A single histidine gives the bacterial phosphocarrier protein HPr its job of passing along a phosphoryl group. HPr was our target, and that histidine lay in a loop at the edge of the site, beside a largely hydrophobic helical surface.

The target sequence was: MVETTVTVRHEVGLHARPAAIFVKTAQGFDSSITLTNLTRGSDPVDAKSIIAVFKIAIAKDHEVRIQADGPDEEAALQSLKGLIESNFGE

The starting binder, a nanobody, was: QVQLVESGGGLVQAGGSLRLSCAASGITLEDYITAWYRQDPGKQRALVARIFPLDITDYDDSVKGRFTISRDNAKNTVHLQMNSLKPEDTAVYYCNALDDYRDIQYWGQGTQVTVSS

Predicted starting complex, target first:
Amino acid sequence: MVETTVTVRHEVGLHARPAAIFVKTAQGFDSSITLTNLTRGSDPVDAKSIIAVFKIAIAKDHEVRIQADGPDEEAALQSLKGLIESNFGE
Amino acid sequence: QVQLVESGGGLVQAGGSLRLSCAASGITLEDYITAWYRQDPGKQRALVARIFPLDITDYDDSVKGRFTISRDNAKNTVHLQMNSLKPEDTAVYYCNALDDYRDIQYWGQGTQVTVSS
């Protein structure tokens, strides 16, 4: 299992299109992946579920934890961290 | 000025098909969570299907395998293909667009679907 923390800088946080990009990317990996809103103090949620990601209400400048556990855990973590750091390609 | 305009409702025999359309102006549906809800007389609106950006979809269990939600980004429309219709699918169907970041929803005026036995 690997984990990292990263700050979401997108104007809409992790909602709408950024959330869809994140979730779609997470669904491409075999590992179990969780996402936690550290700023709000949320429970970890399934990063592959768009509904669950919306429920933890990640806004601009929120710090989040990504955890990955599985055969491709390092690739998953780096891809998702990079996605957030690149502001979802925007 | 945001508007959602539904069309495609009507009367159909059980086992038949209908295709609903929701045309939007004032917003770009590609960036929204767009959904179809339905409402029986005297009841609250219930989710039927929704489509997220990048074509992530979600369906109520009662319509899985029979209904398909889709979005045409070029025409800024969302569709609901309804196959194998049953009398219990009779309802007013509403298009909804949600900006989940701002917590703002837009609703159409609804289109009637009537499925006769």

All the structures and outcomes here were computed, so experiments might tell a different story. Numbering runs sequentially along each chain, without an antibody scheme.

At the start, the binder's CDR2 lay across the helices. Its Phe52 touched the target's Ile50, Ile51 and Phe54, while its Pro53, Leu54 and Ile56 covered the stretch from target Ala16 to Lys24. From CDR1, Glu30 formed a salt bridge with target Arg17, and Ile33 met target Phe54. From CDR3, Asp100 and Tyr101 met the histidine, His15. Each variant was made from the best design so far, the parent, and compared with it.

We begin with L54W, which was predicted to be strongly detrimental. The binder's Leu54 had rested on the target's Ala20 and Ile21, with a backbone hydrogen bond to Lys24. With tryptophan there, no reliable pose emerged. Perhaps the large, rigid ring could not fit against the helix.

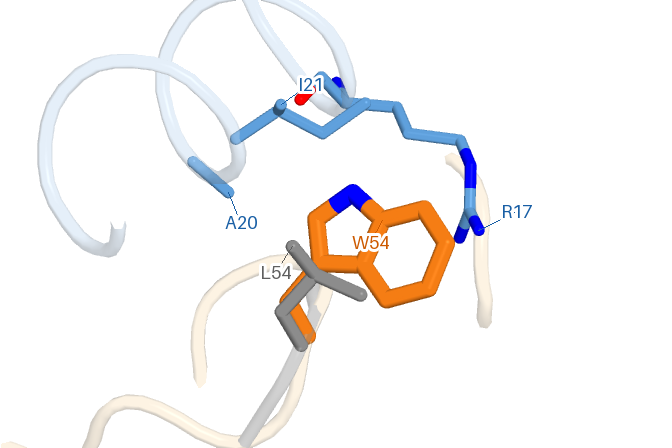
L54W is laid onto the parent's pose near target Arg17, Ala20 and Ile21, with the old side chain gray, the new one orange and target residues blue. In every panel, a dashed line is a polar contact in that particular model; the discussion ignores those that don't recur across predictions.

R50K may make the binder less potent than the parent, according to the prediction. The binder's Arg50 in CDR2 only grazed the target's Ile51, yet lysine left the complex without a dependable pose. The positive charge was kept, and such a faint contact did not explain the loss.

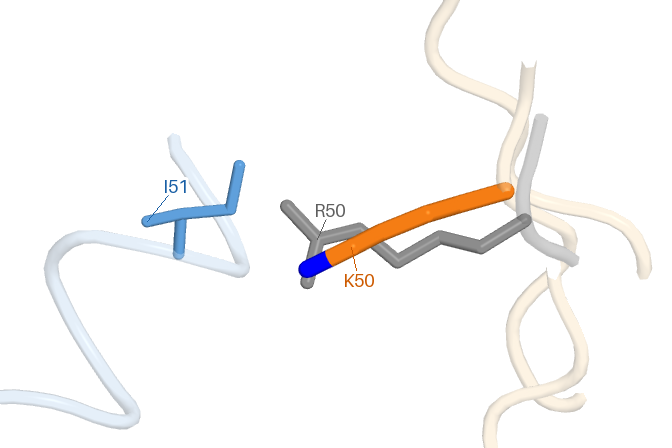
R50K is shown beside the target's Ile51.

I33P left the nanobody about as good a binder in the model. Proline touched the target's Phe54 just as isoleucine had, suggesting that a compact nonpolar side chain was enough there. Elsewhere, binder Arg50 settled against target Ile51, while binder Ile56 lost target Val23. With no clear gain, the parent stayed.

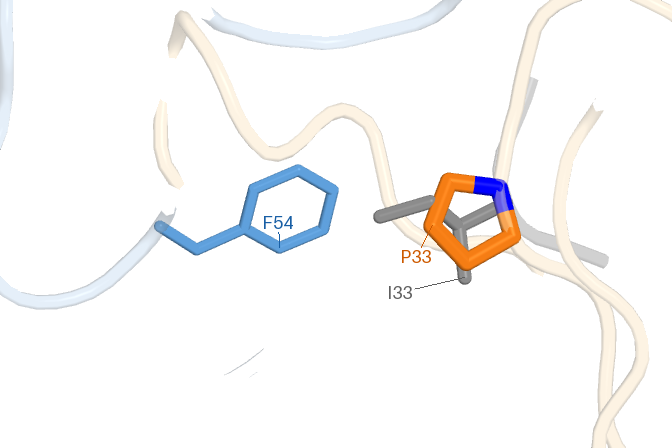
I33P is shown with the target's Phe54.

T34V+F52W probably tightened binding, going by the prediction, and became the parent. Position 34 in CDR1 had no lasting target contact as either threonine or valine. Trp52 kept the target's Ile50 and Phe54 but gave up Ile51, which the binder's Asp58 now touched. Binder Ile33 also reached target Ala16, and binder Ile56 reached target Lys24, although Leu54 lost its backbone hydrogen bond to that lysine. A broader ring plausibly suited this hydrophobic patch, but the two edits came together, so neither could claim the credit.

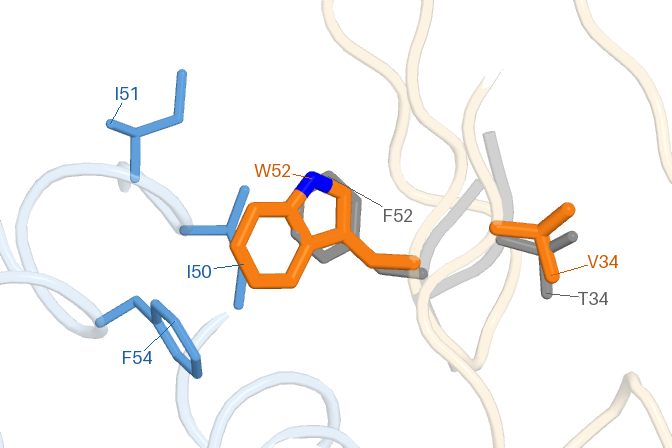
T34V+F52W is shown with the target's Ile50, Ile51 and Phe54.

For D31R+Y101R, the computed verdict was detrimental. In this parent, the binder's Asp31 held the salt bridge to target Arg17, and arginine replaced that attraction with two positive charges close together. In CDR3, Tyr101 had touched target Val12 and His15, with a backbone hydrogen bond to the histidine, whereas Arg101 kept only Val12. Binder Leu54 also slipped off target Lys24. Either edit could have done the damage.

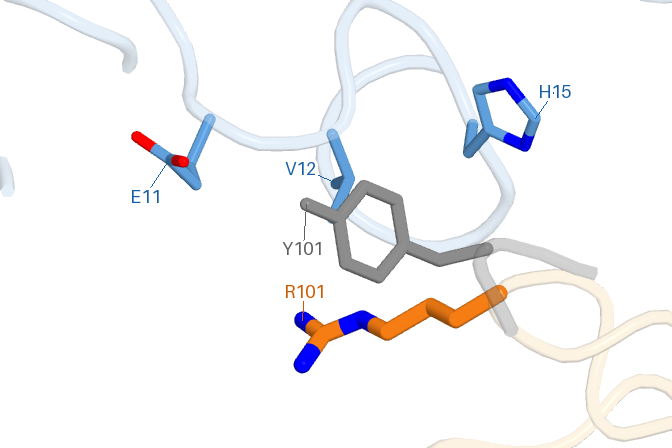
Y101R is shown with the target's Glu11, Val12 and His15.

E30Q+D100L was expected to make the binder far less potent, and no convincing pose was found. The binder's Glu30 had by now only brushed target Arg17. Its Asp100, though, had nestled against target His15, Ala16 and Phe54, hydrogen bonding to the histidine and to the alanine's backbone. A leucine side chain can make neither bond, so I would suspect that edit, although it was not tested alone.

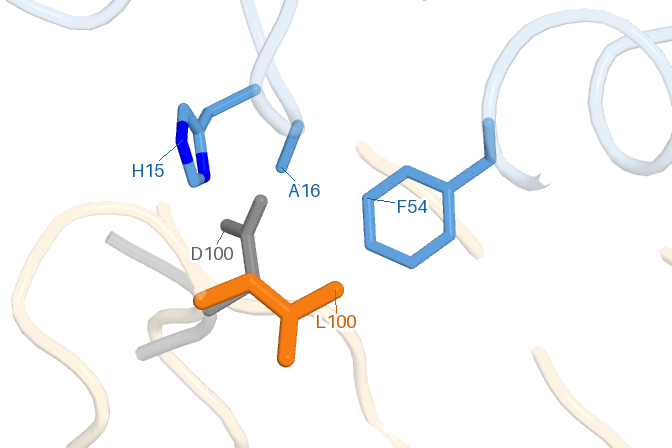
D100L is laid onto the parent's pose near the target's His15, Ala16 and Phe54.

R50I gave a weaker binder in the prediction. A nonpolar side chain might seem a natural neighbor for the target's Ile51, but the new isoleucine made no stable contact with the target. Binder Trp52 picked up Ile51, and binder Leu54 lost target Lys24. Since lysine had also fared worse, arginine may have supported the surrounding binder residues in a way that neither charge nor hydrophobicity could replace.

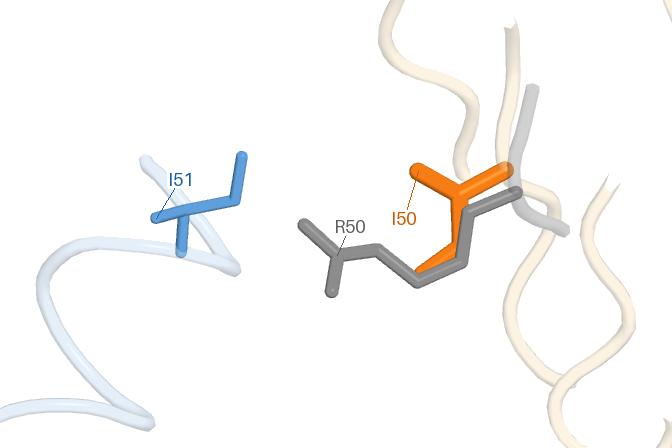
R50I is shown beside the target's Ile51.

L54Q probably loosened binding a great deal, as modelled. The binder's leucine had lain across the target's Ala20, Ile21 and Lys24, and with glutamine the complex could not be placed reliably. A polar amide was presumably a poor cover for two nonpolar side chains and the hydrocarbon stem of a lysine.

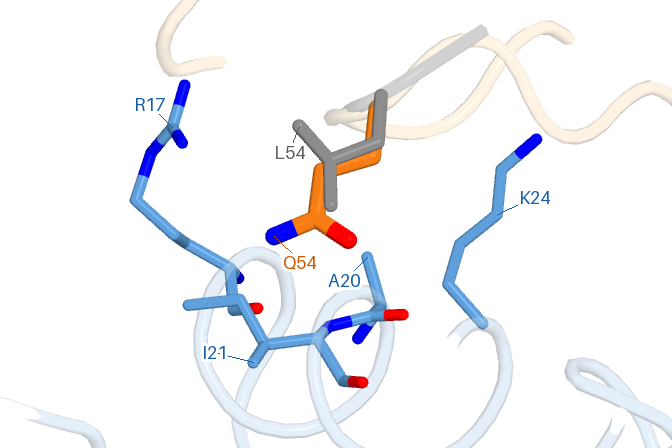
L54Q is laid onto the parent's pose near the target's Arg17, Ala20, Ile21 and Lys24.

E30D+R50I came out as detrimental in the calculation. The binder's shorter Asp30 skimmed target Arg17 much as glutamate had, and isoleucine at binder position 50 again found no steady partner. Binder Tyr101 also lost its packing against target His15. R50I had already been unfavorable alone, so we learned mainly that E30D did not rescue it.

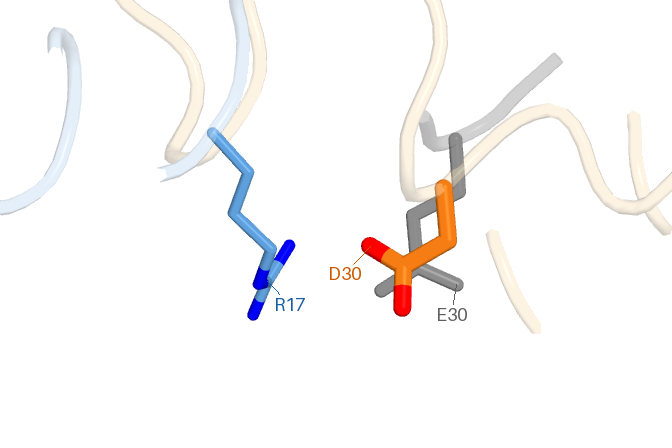
E30D is shown beside the target's Arg17.

L54V+D58R was predicted to render the binder much less potent, with no trustworthy pose. Valine is nonpolar, but it is shorter than leucine and branches nearer the backbone, so it may not have spanned the target's Ala20, Ile21 and Lys24. Meanwhile, arginine put a longer, oppositely charged side chain where binder Asp58 had touched target Ile51. The two effects could not be separated.

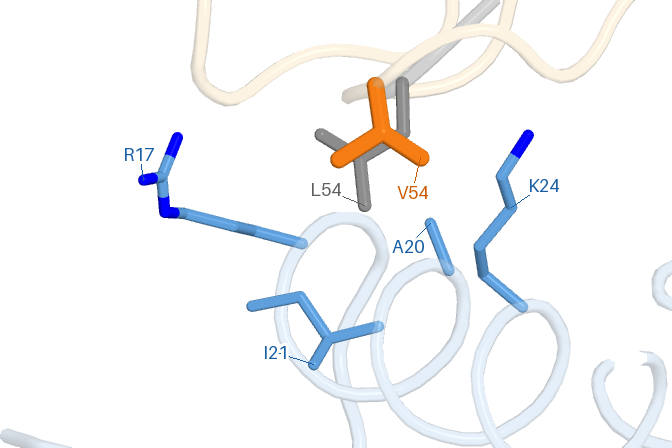
L54V is shown with the target's Arg17, Ala20, Ile21 and Lys24.

W52F+Y101L left us with a weaker predicted binder. Going back to phenylalanine restored that position's contact with target Ile51, alongside Ile50 and Phe54, while binder Ile33 lost target Ala16. Leu101 held on to target Val12 but lost both the packing and the backbone hydrogen bond at His15. Once again, a replacement for the tyrosine had let go of the histidine, though the smaller ring at 52 may also have mattered.

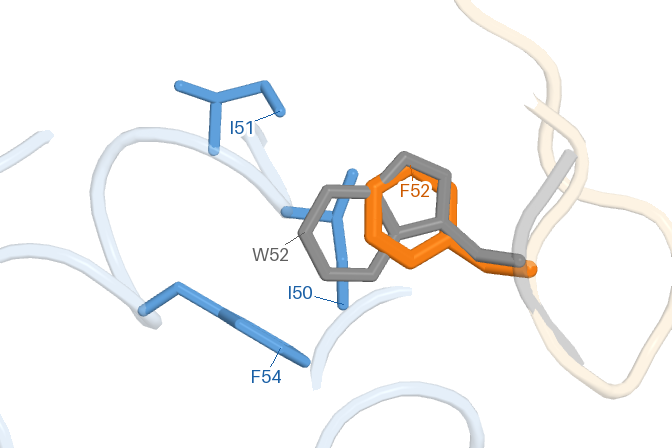
W52F is shown with the target's Ile50, Ile51 and Phe54.

W52Y+D100Q probably made binding far looser, the model suggested, and it yielded no credible pose. Tyrosine brought a hydroxyl to the binder position that faced the target's nonpolar Ile50 and Phe54. Glutamine can form hydrogen bonds, but it is longer than aspartate and uncharged, so it may have missed the geometry at target His15 and the Ala16 backbone. The blame could lie with either.

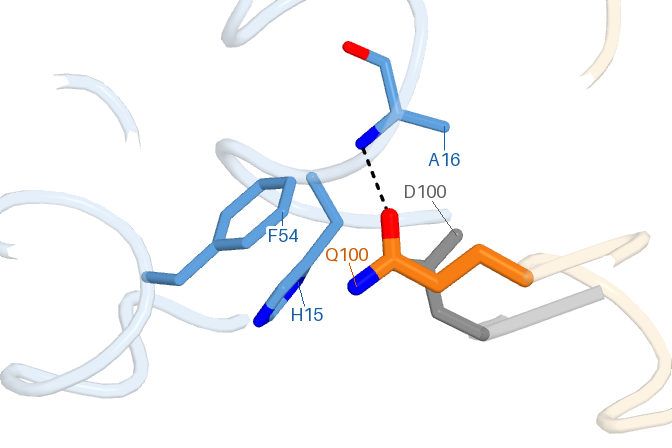
D100Q is shown with the target's His15, Ala16 and Phe54.

I56L was judged beneficial by the prediction and became the parent. Leucine at this CDR2 position touched the same target residues as isoleucine: Ala20, Val23, Lys24 and Ile50. The contacts therefore did not explain the gain. My inference is that moving the branch one carbon outward gave a better fit between the helices. Because the edit stood alone, it could take the credit.

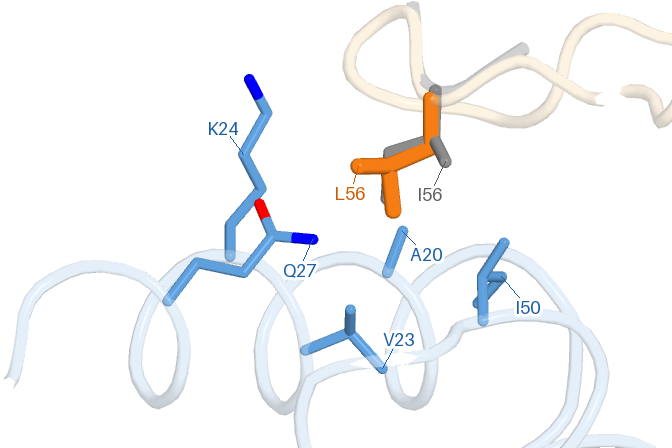
I56L is shown with the target's Ala20, Val23, Lys24, Gln27 and Ile50.

D31E+Y101F may lower the binder's potency, by the computed comparison, although both edits were conservative. Glutamate kept the negative charge but lost the salt bridge that binder Asp31 had made to target Arg17. Phenylalanine lacked only the hydroxyl of Tyr101, yet it kept target Val12 and lost His15. Exact length and shape seemed to count, though the pairing hid which loss cost more.

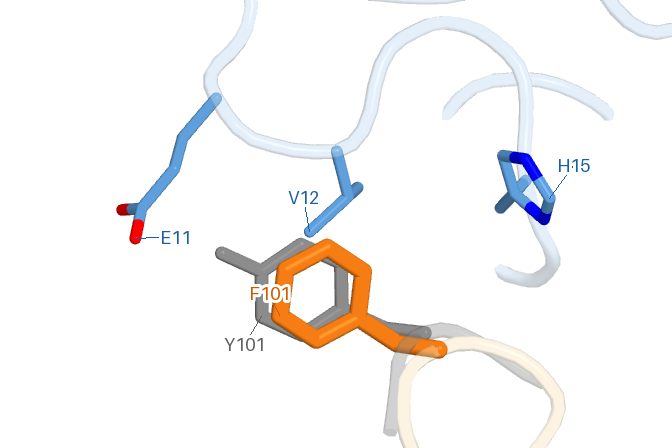
Y101F is shown with the target's Glu11, Val12 and His15.

L98F+Q105E produced a stronger binder in the model and was carried forward as the parent. Both positions were in CDR3, and neither had a persistent contact with the target before or after, so the contacts offered no explanation. The aromatic ring or the added negative charge might have helped to position the loop, but that was only a guess.

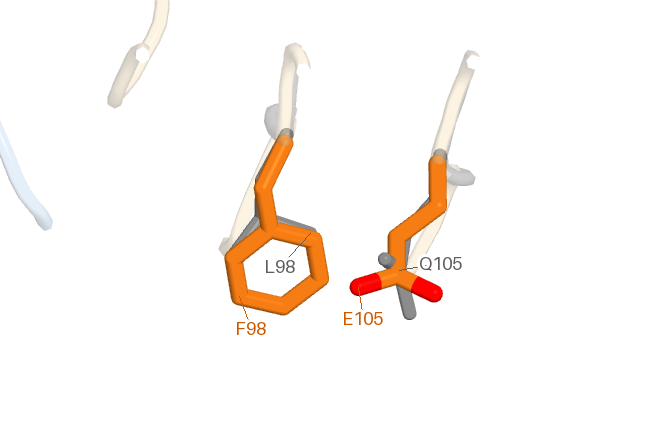
L98F+Q105E is shown, with no target residue close enough to be drawn.

L56G+D100G was computed to bind far less tightly, and no pose could be trusted. Glycine stripped away the binder's leucine side chain from target Ala20, Val23, Lys24 and Ile50. It also removed the aspartate that had sat against target His15, Ala16 and Phe54 and hydrogen bonded to the Ala16 backbone. Two well-connected side chains went at once, and both loops probably became more flexible too.

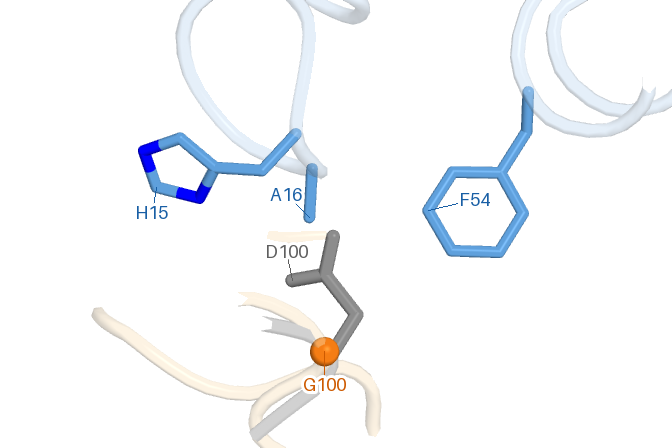
D100G is laid onto the parent's pose near the target's His15, Ala16 and Phe54.

For L54E, the predicted verdict was detrimental. Glutamate still touched the target's Ala20 and Ile21, but traded leucine's packing on Lys24 for a backbone hydrogen bond. A charged group presumably suited this nonpolar surface less well. The setback was milder than glutamine's had been on an earlier parent, perhaps because the target's Arg17 and Lys24 were nearby, although no salt bridge appeared.

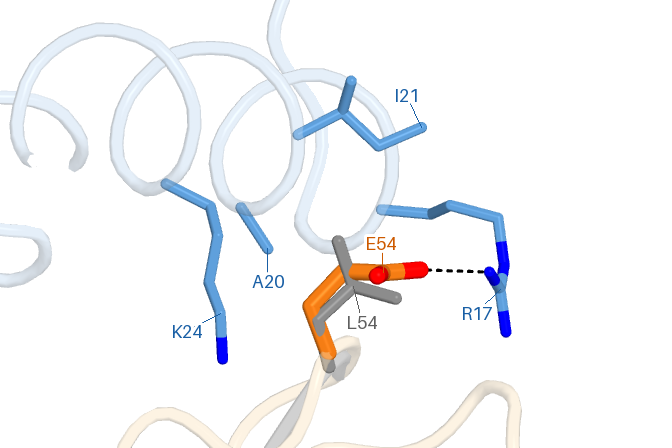
L54E is shown with the target's Arg17, Ala20, Ile21 and Lys24.

L56I+D58F was expected to leave the binder much less potent, and it gave no reliable pose. One edit undid the favorable leucine between the helices, and the other put a bulky ring where binder Asp58 had touched target Ile51. Earlier parents had docked with Ile56, which cast suspicion on the phenylalanine, although it was never tried alone.

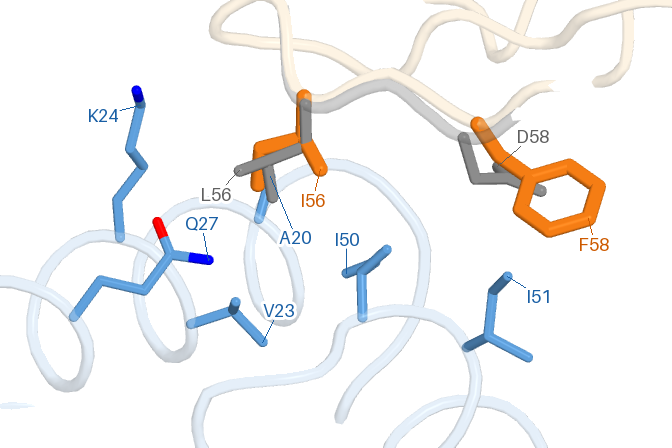
L56I+D58F is shown with the target's Ala20, Val23, Lys24, Gln27, Ile50 and Ile51.

The best design overall thus carried T34V+F52W+I56L+L98F+Q105E. It was predicted to bind far better than the starting nanobody, with moderate confidence in the modelled interface.

Its sequence was: QVQLVESGGGLVQAGGSLRLSCAASGITLEDYIVAWYRQDPGKQRALVARIWPLDLTDYDDSVKGRFTISRDNAKNTVHLQMNSLKPEDTAVYYCNAFDDYRDIEYWGQGTQVTVSS

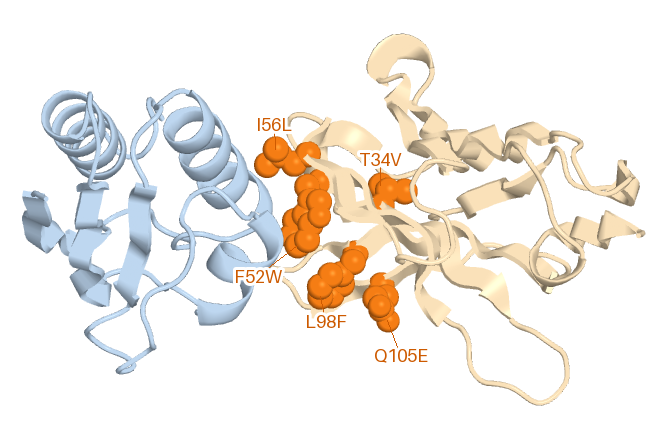
The whole final complex is shown with the target pale blue, the binder pale orange and the side chains that differ from the start as orange spheres.

So what did this target want from a binder? The predictions favored closely fitted hydrophobic side chains over the helices: Trp52 on target Ile50 and Phe54, Leu54 on target Ala20, Ile21 and Lys24, and Leu56 bridging target Ala20, Val23, Lys24 and Ile50. The binder's Pro53 and Ile33 filled in around target Ala16, and proline also served at 33. At the target's His15, the predictions favored a short, acidic Asp100 that could hydrogen bond to the Ala16 backbone, together with Tyr101 resting on Val12 and the histidine. The evidence for those two, and for Trp52, came from paired edits.

The predictions also supported keeping the binder's Arg50, Asp31 and Asp58, though the last two were changed only in pairs, and Asp31's salt bridge was not among the final contacts. They argued against bulky or polar replacements for Leu54, a positive charge facing target Arg17, and glycine in place of the main contact residues. Even conservative swaps deserved care, since this site seemed to reward exact shape as much as general chemistry.